Engineer: The target is a fascin domain-containing protein from Panagrolaimus.

Target sequence: MFHHQRHHQQHGHHETTYIKGNNGKFVTSQNGEKPMECSAPHTKEWEHFTIEELSNGKVALKCMGKYVSSENGDKPMTCNRDSVGDWETFEMITHPDGSFSLKGNNGKYVCSQNGDQPMTCAAPQMKEWEMFHRH

Starting minibinder: RGKYREIFKEALREIRDEDSEVEFMRFLMDLFEEVEDEEDKEEIREAFLVLREAMGKDPEERREIFEEFIRQ

Analyst: All structures and outcomes here are predictions, with no measured affinities behind them.

Engineer: What does F32I+F48Y do? Binder Phe32, on helix 2, rests against target Pro96, and binder Phe48, on helix 3, covers target His95, Pro96 and Asp97.

Analyst: Predicted binding is greatly reduced, and the variant has no reliable placement on the target. That target loop may need the phenyl rings, though either edit could be responsible.

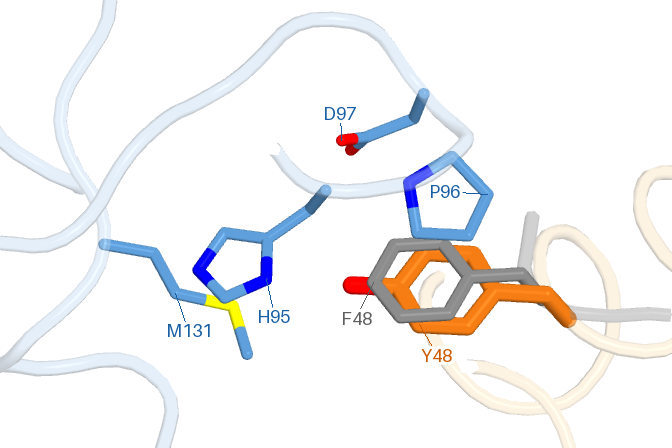
F48Y is shown with the old side chain in gray, the new one in orange, and target His95, Pro96, Asp97 and Met131 in blue. The close-ups each come from a single predicted structure, whose polar contacts are dashed; the text goes by what most predictions agree on, which may be fewer bonds.

Engineer: And F32Y+M55K? This changes the ring on target Pro96 along with binder Met55, which lies against target Lys127, Glu128 and Met131.

Analyst: It is far inferior by the score, with no dependable pose. The added hydroxyl may fit poorly, or the lysine may be repelled by target Lys127.

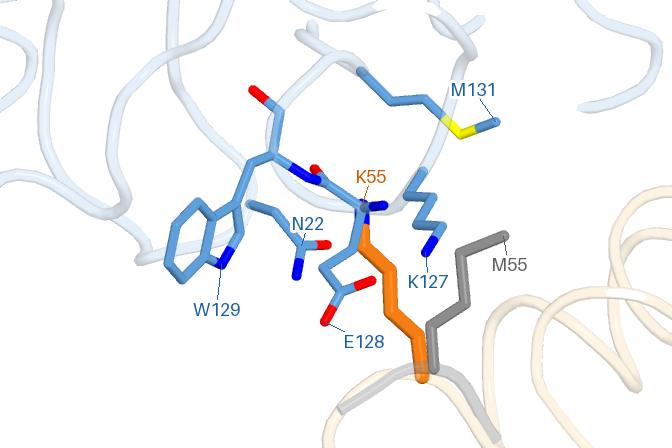
M55K is laid onto the parent's pose, beside target Asn22, Lys127, Glu128, Trp129 and Met131.

Engineer: What about R26Y? Binder Arg26, on helix 2, only grazes target Tyr109 and Met126.

Analyst: Predicted binding is improved, and this variant becomes the parent. Tyr26 lies against target Met126 and hydrogen-bonds to its backbone, although binder Met55 loses touch with target Met131. Tyrosine probably suits the spot by offering both a broad nonpolar face and a polar tip.

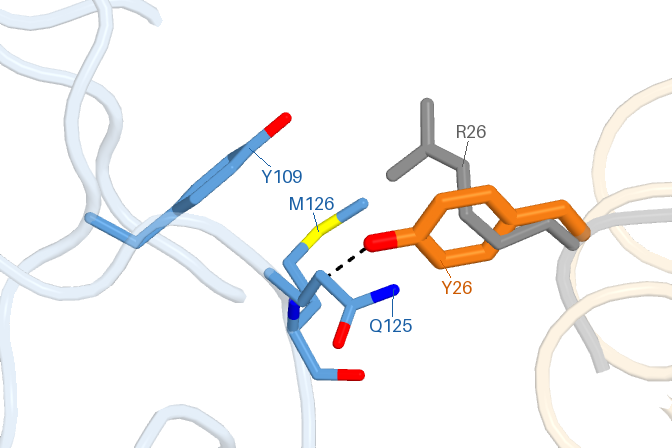
R26Y is shown with target Tyr109, Gln125 and Met126.

Engineer: How does L28A+F32W fare? Binder Leu28 brushes target Pro96, where binder Phe32 sits.

Analyst: It is inferior to the parent by the score. Trp32 still meets the proline, while Ala28 has no lasting target contact. The larger ring may fit less well, or losing leucine may loosen the binder's own packing.

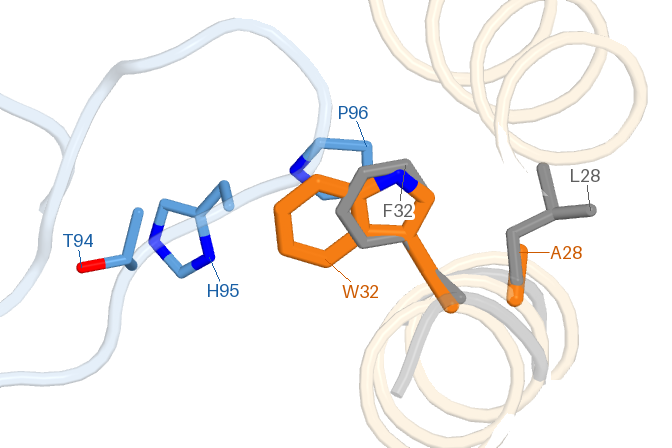
L28A+F32W appears beside target Thr94, His95 and Pro96.

Engineer: What if F32P alone replaces the ring on target Pro96?

Analyst: Predicted binding is reduced. Pro32 hardly reaches that residue, and binder Arg45 loses its hydrogen bond to the Pro96 backbone. Binder Ile44 and Phe48 gain contacts with target Pro96 and Met131, respectively, but these apparently cannot offset the missing ring. Proline may also distort helix 2.

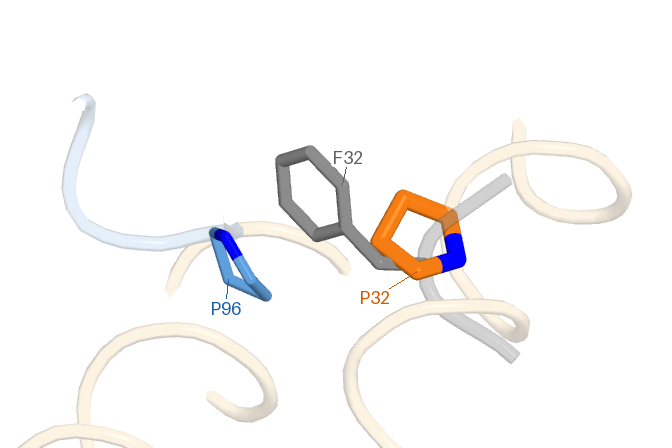
F32P is shown with target Pro96.

Engineer: And F32A, at that same contact with target Pro96?

Analyst: By the score, it is inferior too. Ala32 touches the proline, as binder Met29 and Ile44 now do, and binder Arg45 meets target Asp97, but binder Tyr26 loses its bond to the target backbone. Since alanine suits helices, the likely cost is the lost aromatic surface.

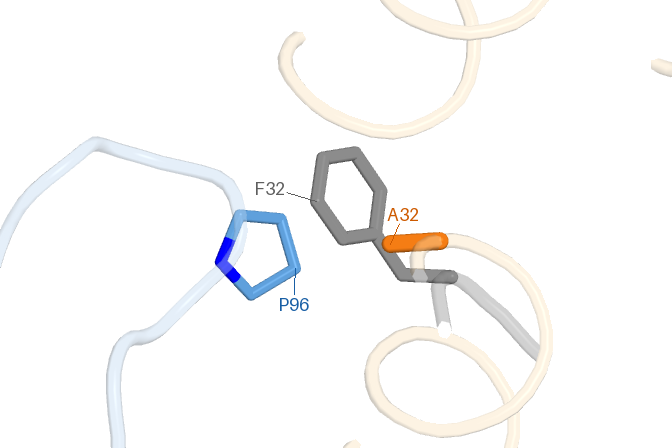
F32A is drawn next to target Pro96.

Engineer: What happens with R52N? In the parent, Arg52 on helix 3 forms a salt bridge with target Asp97, hydrogen-bonds to target Asn22 and Ser99, and leans on target Met131.

Analyst: Predicted binding is sharply reduced, and no trustworthy pose emerges. Asparagine is short and neutral, so it probably lacks both the reach and the charge for those partners.

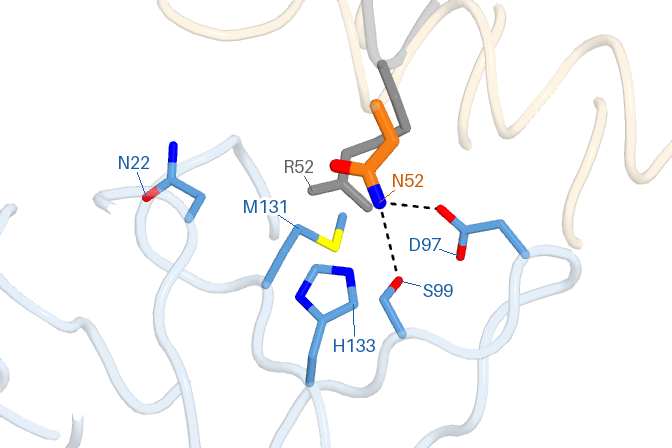
R52N is shown among target Asn22, Asp97, Ser99, Met131 and His133.

Engineer: What about M29T+E33N on helix 2? Binder Met29 touches target His95 and Met126, while binder Glu33 just skims target Thr94.

Analyst: This variant is superior by the score, so both edits join Tyr26 in the parent. Thr29 keeps contact with target His95 and adds a hydrogen bond to it, and Asn33 bonds to the backbone of target Thr94. Binder Arg52 gives up its bond to target Ser99. Short polar side chains seem to suit this target strand, though neither edit can be credited alone.

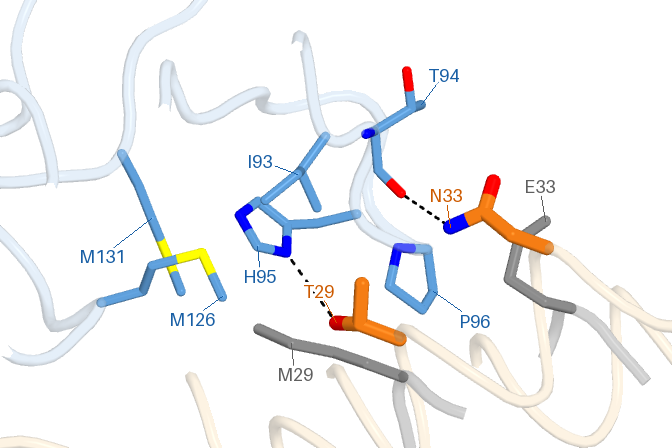
M29T+E33N is shown with target Ile93, Thr94, His95, Pro96, Met126 and Met131.

Engineer: How about F32L+F48Y? Binder Phe32 still sits on target Pro96, and binder Phe48 spans target His95 to Asp97.

Analyst: Predicted binding is greatly reduced. Both new side chains keep those partners, but binder Thr29 shifts its packing from target His95 to Pro96, and binder Asn33 loses its backbone bond. The pair may change how the loop seats, disturbing the neighboring contacts.

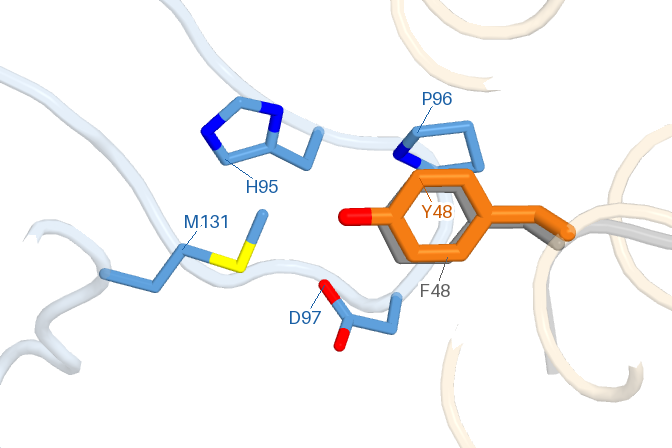
F48Y appears with target His95, Pro96, Asp97 and Met131.

Engineer: And D19T? Binder Asp19, on helix 2, has only a glancing contact with target Gln125.

Analyst: Predicted binding is essentially unchanged, and the parent keeps Asp19. Thr19 makes no persistent target contact, suggesting that this position contributes little.

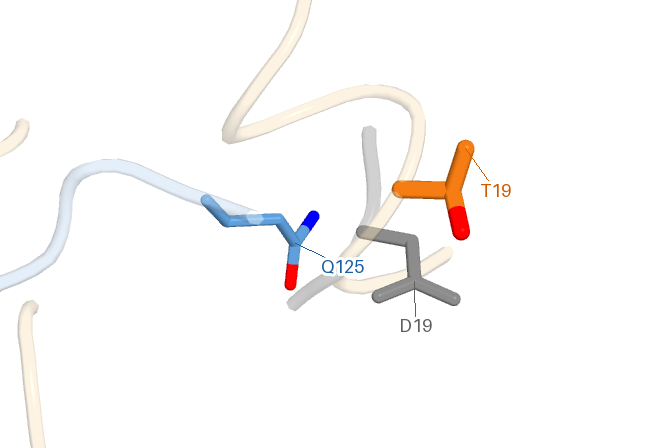
D19T is shown with target Gln125.

Engineer: What does M25F+T29A do? Binder Met25 rests on target Met131, and binder Thr29 touches and hydrogen-bonds to target His95.

Analyst: The variant is far inferior by the score and cannot be placed with confidence. Alanine cannot make threonine's hydrogen bond, and a rigid phenyl ring may crowd a space that flexible methionine fits. Their separate effects are unknown.

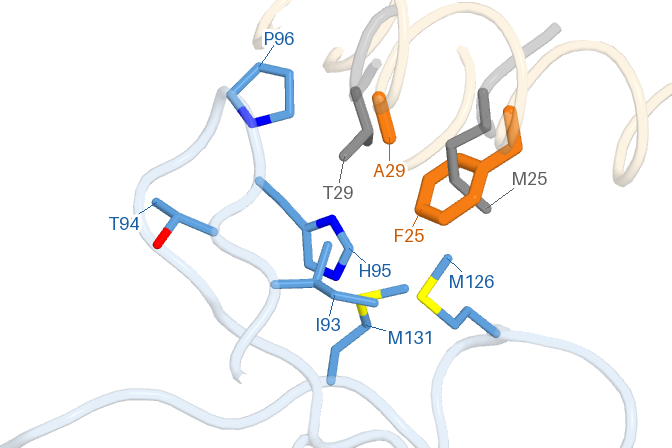
M25F+T29A is drawn with target Ile93, Thr94, His95, Pro96, Met126 and Met131.

Engineer: And Y26R+T29I? Binder Tyr26 contacts target Gln125 and Met126, bonding to the latter's backbone, while binder Thr29 bonds to target His95.

Analyst: It is about level by the score, so the parent stays. Arg26 touches target Met126 and hydrogen-bonds to target Tyr109, but comes near the like charge of target Lys103. Ile29 lies against target His95 and Met126, and binder Phe32 also reaches His95. The new contacts may balance the losses, so a hydrogen bond from position 29 appears replaceable.

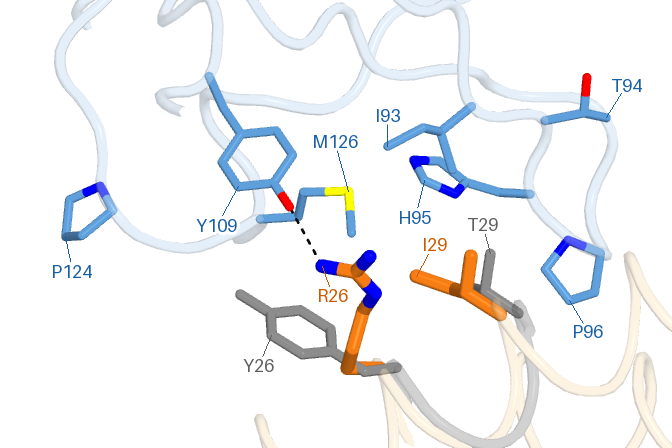
Y26R+T29I is shown with target Ile93, Thr94, His95, Pro96, Tyr109, Pro124 and Met126.

Engineer: What about F32I+L49K? Binder Phe32 covers target Pro96, and binder Leu49, on helix 3, scarcely meets target Asp97.

Analyst: Predicted binding is heavily reduced. Ile32 still contacts the proline, and Lys49 finds no stable partner on the target. The contacts do not explain a loss this large.

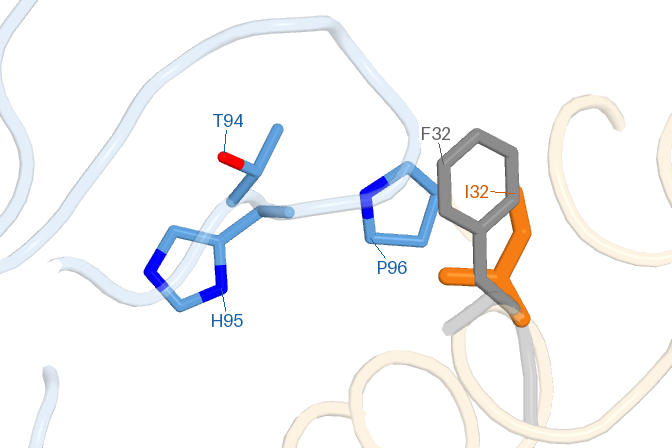
F32I appears beside target Thr94, His95 and Pro96.

Engineer: How does E18D fare? Binder Glu18, on helix 2, forms a salt bridge with target Lys127.

Analyst: It leaves predicted binding about unchanged, and Glu18 stays in the parent. Asp18 keeps the salt bridge, probably because the flexible lysine can adjust to a shorter acid.

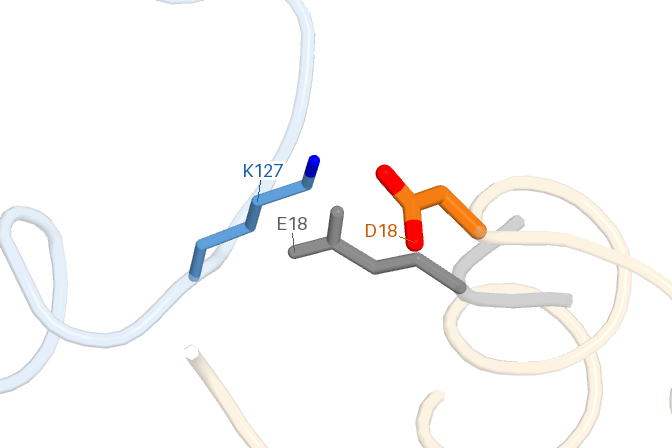
E18D is shown with target Lys127.

Engineer: And F32Y+F48M, changing both binder rings around target Pro96?

Analyst: That pair is far inferior by the score, leaving no credible pose. Methionine lacks the flat face of Phe48, and tyrosine adds a hydroxyl that may be costly to bury. Either could unsettle the fit.

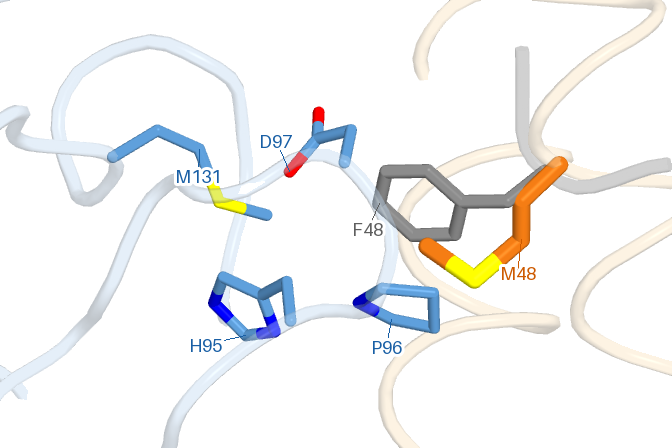
F48M is drawn with target His95, Pro96, Asp97 and Met131.

Engineer: What happens with Y26S+F48V? Binder Tyr26 lies along target Gln125 and Met126, and binder Phe48 along target His95 to Asp97.

Analyst: Predicted binding is greatly reduced, and the binder's placement is uncertain. Shrinking both aromatics plausibly strips packing surface from both target loops at once.

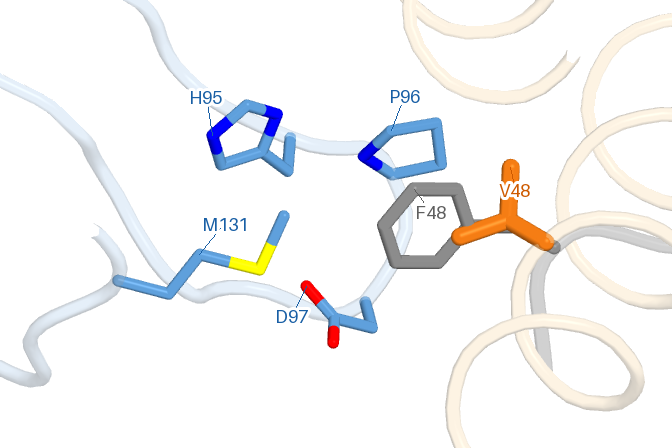
F48V is shown beside target His95, Pro96, Asp97 and Met131.

Engineer: How about V22Y+L49I? Binder Val22, on helix 2, touches target Lys127, and binder Leu49 grazes target Asp97.

Analyst: Predicted binding is greatly improved, and the variant becomes the parent. Tyr22 keeps the Lys127 contact and hydrogen-bonds to target Glu128, while Ile49 has no consistent target contact. Binder Tyr26 gains a hydrogen bond to target Gln125. Binder Arg52 moves its salt bridge from target Asp97 to Glu128 and leaves target Met131, and binder Met55 loses contact with Glu128. The richer polar network on this loop is a likely reason. The contacts point toward Tyr22, but an indirect effect of Ile49 remains possible.

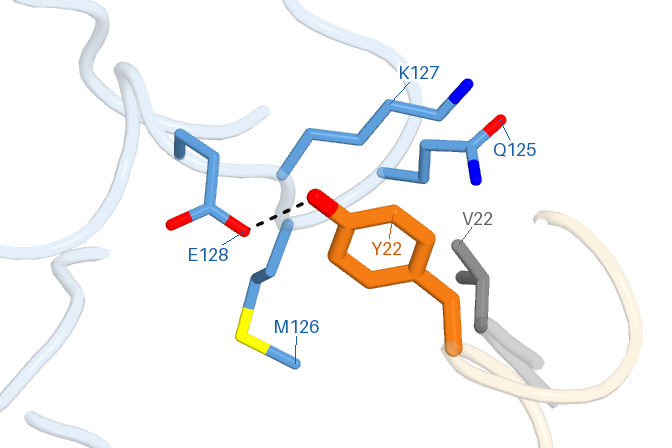
V22Y is shown with target Gln125, Met126, Lys127 and Glu128.

Engineer: And Y26R by itself? Binder Tyr26 now rests on target Met126 and hydrogen-bonds to its backbone and to target Gln125.

Analyst: The variant is inferior by the score. Arg26 still touches Met126 but makes neither hydrogen bond. Binder Tyr22 leaves target Lys127 and Glu128 for target Gln125 and Met126, taking over the backbone bond. This suggests that it takes both tyrosines to cover the whole loop.

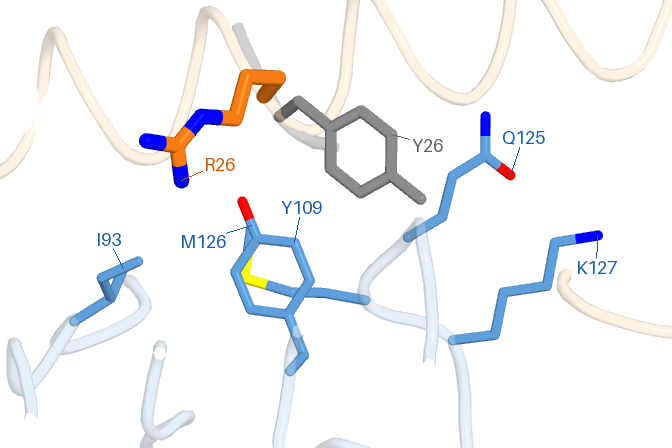
Y26R appears with target Ile93, Tyr109, Gln125, Met126 and Lys127.

Engineer: Which design is best overall?

Analyst: The one carrying V22Y+R26Y+M29T+E33N+L49I. It is far superior to the start by the score, and its interface is predicted with confidence.

Final sequence: RGKYREIFKEALREIRDEDSEYEFMYFLTDLFNEVEDEEDKEEIREAFIVLREAMGKDPEERREIFEEFIRQ

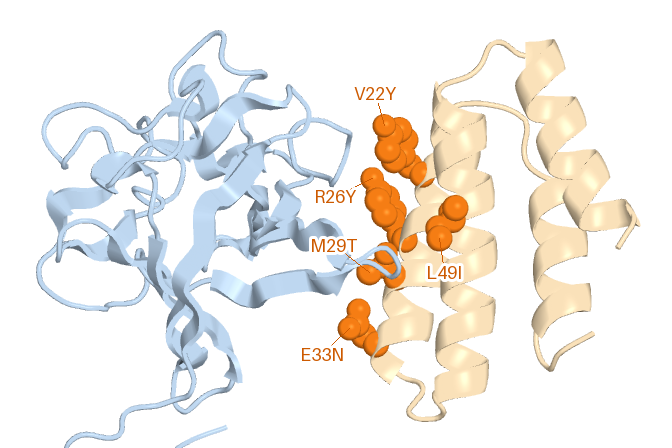
The whole final complex shows the target in pale blue and the binder in pale orange, with side chains that differ from the start as orange spheres.

Engineer: What does this target want from a binder?

Analyst: The predictions favor a hold on two patches. Around target Pro96, they favor phenylalanine at binder positions 32 and 48, with binder Arg45 bonding to the proline's backbone. On the adjoining strand, binder Thr29 and Asn33 are favored as a pair, hydrogen-bonding to target His95 and Thr94, although Ile29 is tolerated together with Arg26.

Along the target loop from Gln125 to Glu128, they favor tyrosines at binder positions 22 and 26, which combine packing with hydrogen bonds. Either acid at binder position 18 pairs with target Lys127, and binder Met25 covers nearby target Met131. Binder position 52 does better with long, positive arginine, which can reach target Asp97 or Glu128. Binder positions 19 and 49 make little direct contact.

The predictions argue against small residues or proline at binder position 32, asparagine at 52, and returning only position 26 to arginine. Every variant that replaces binder Phe48, Met25 or Met55 is also far inferior by the score, though each carries a second edit, so those warnings are less certain.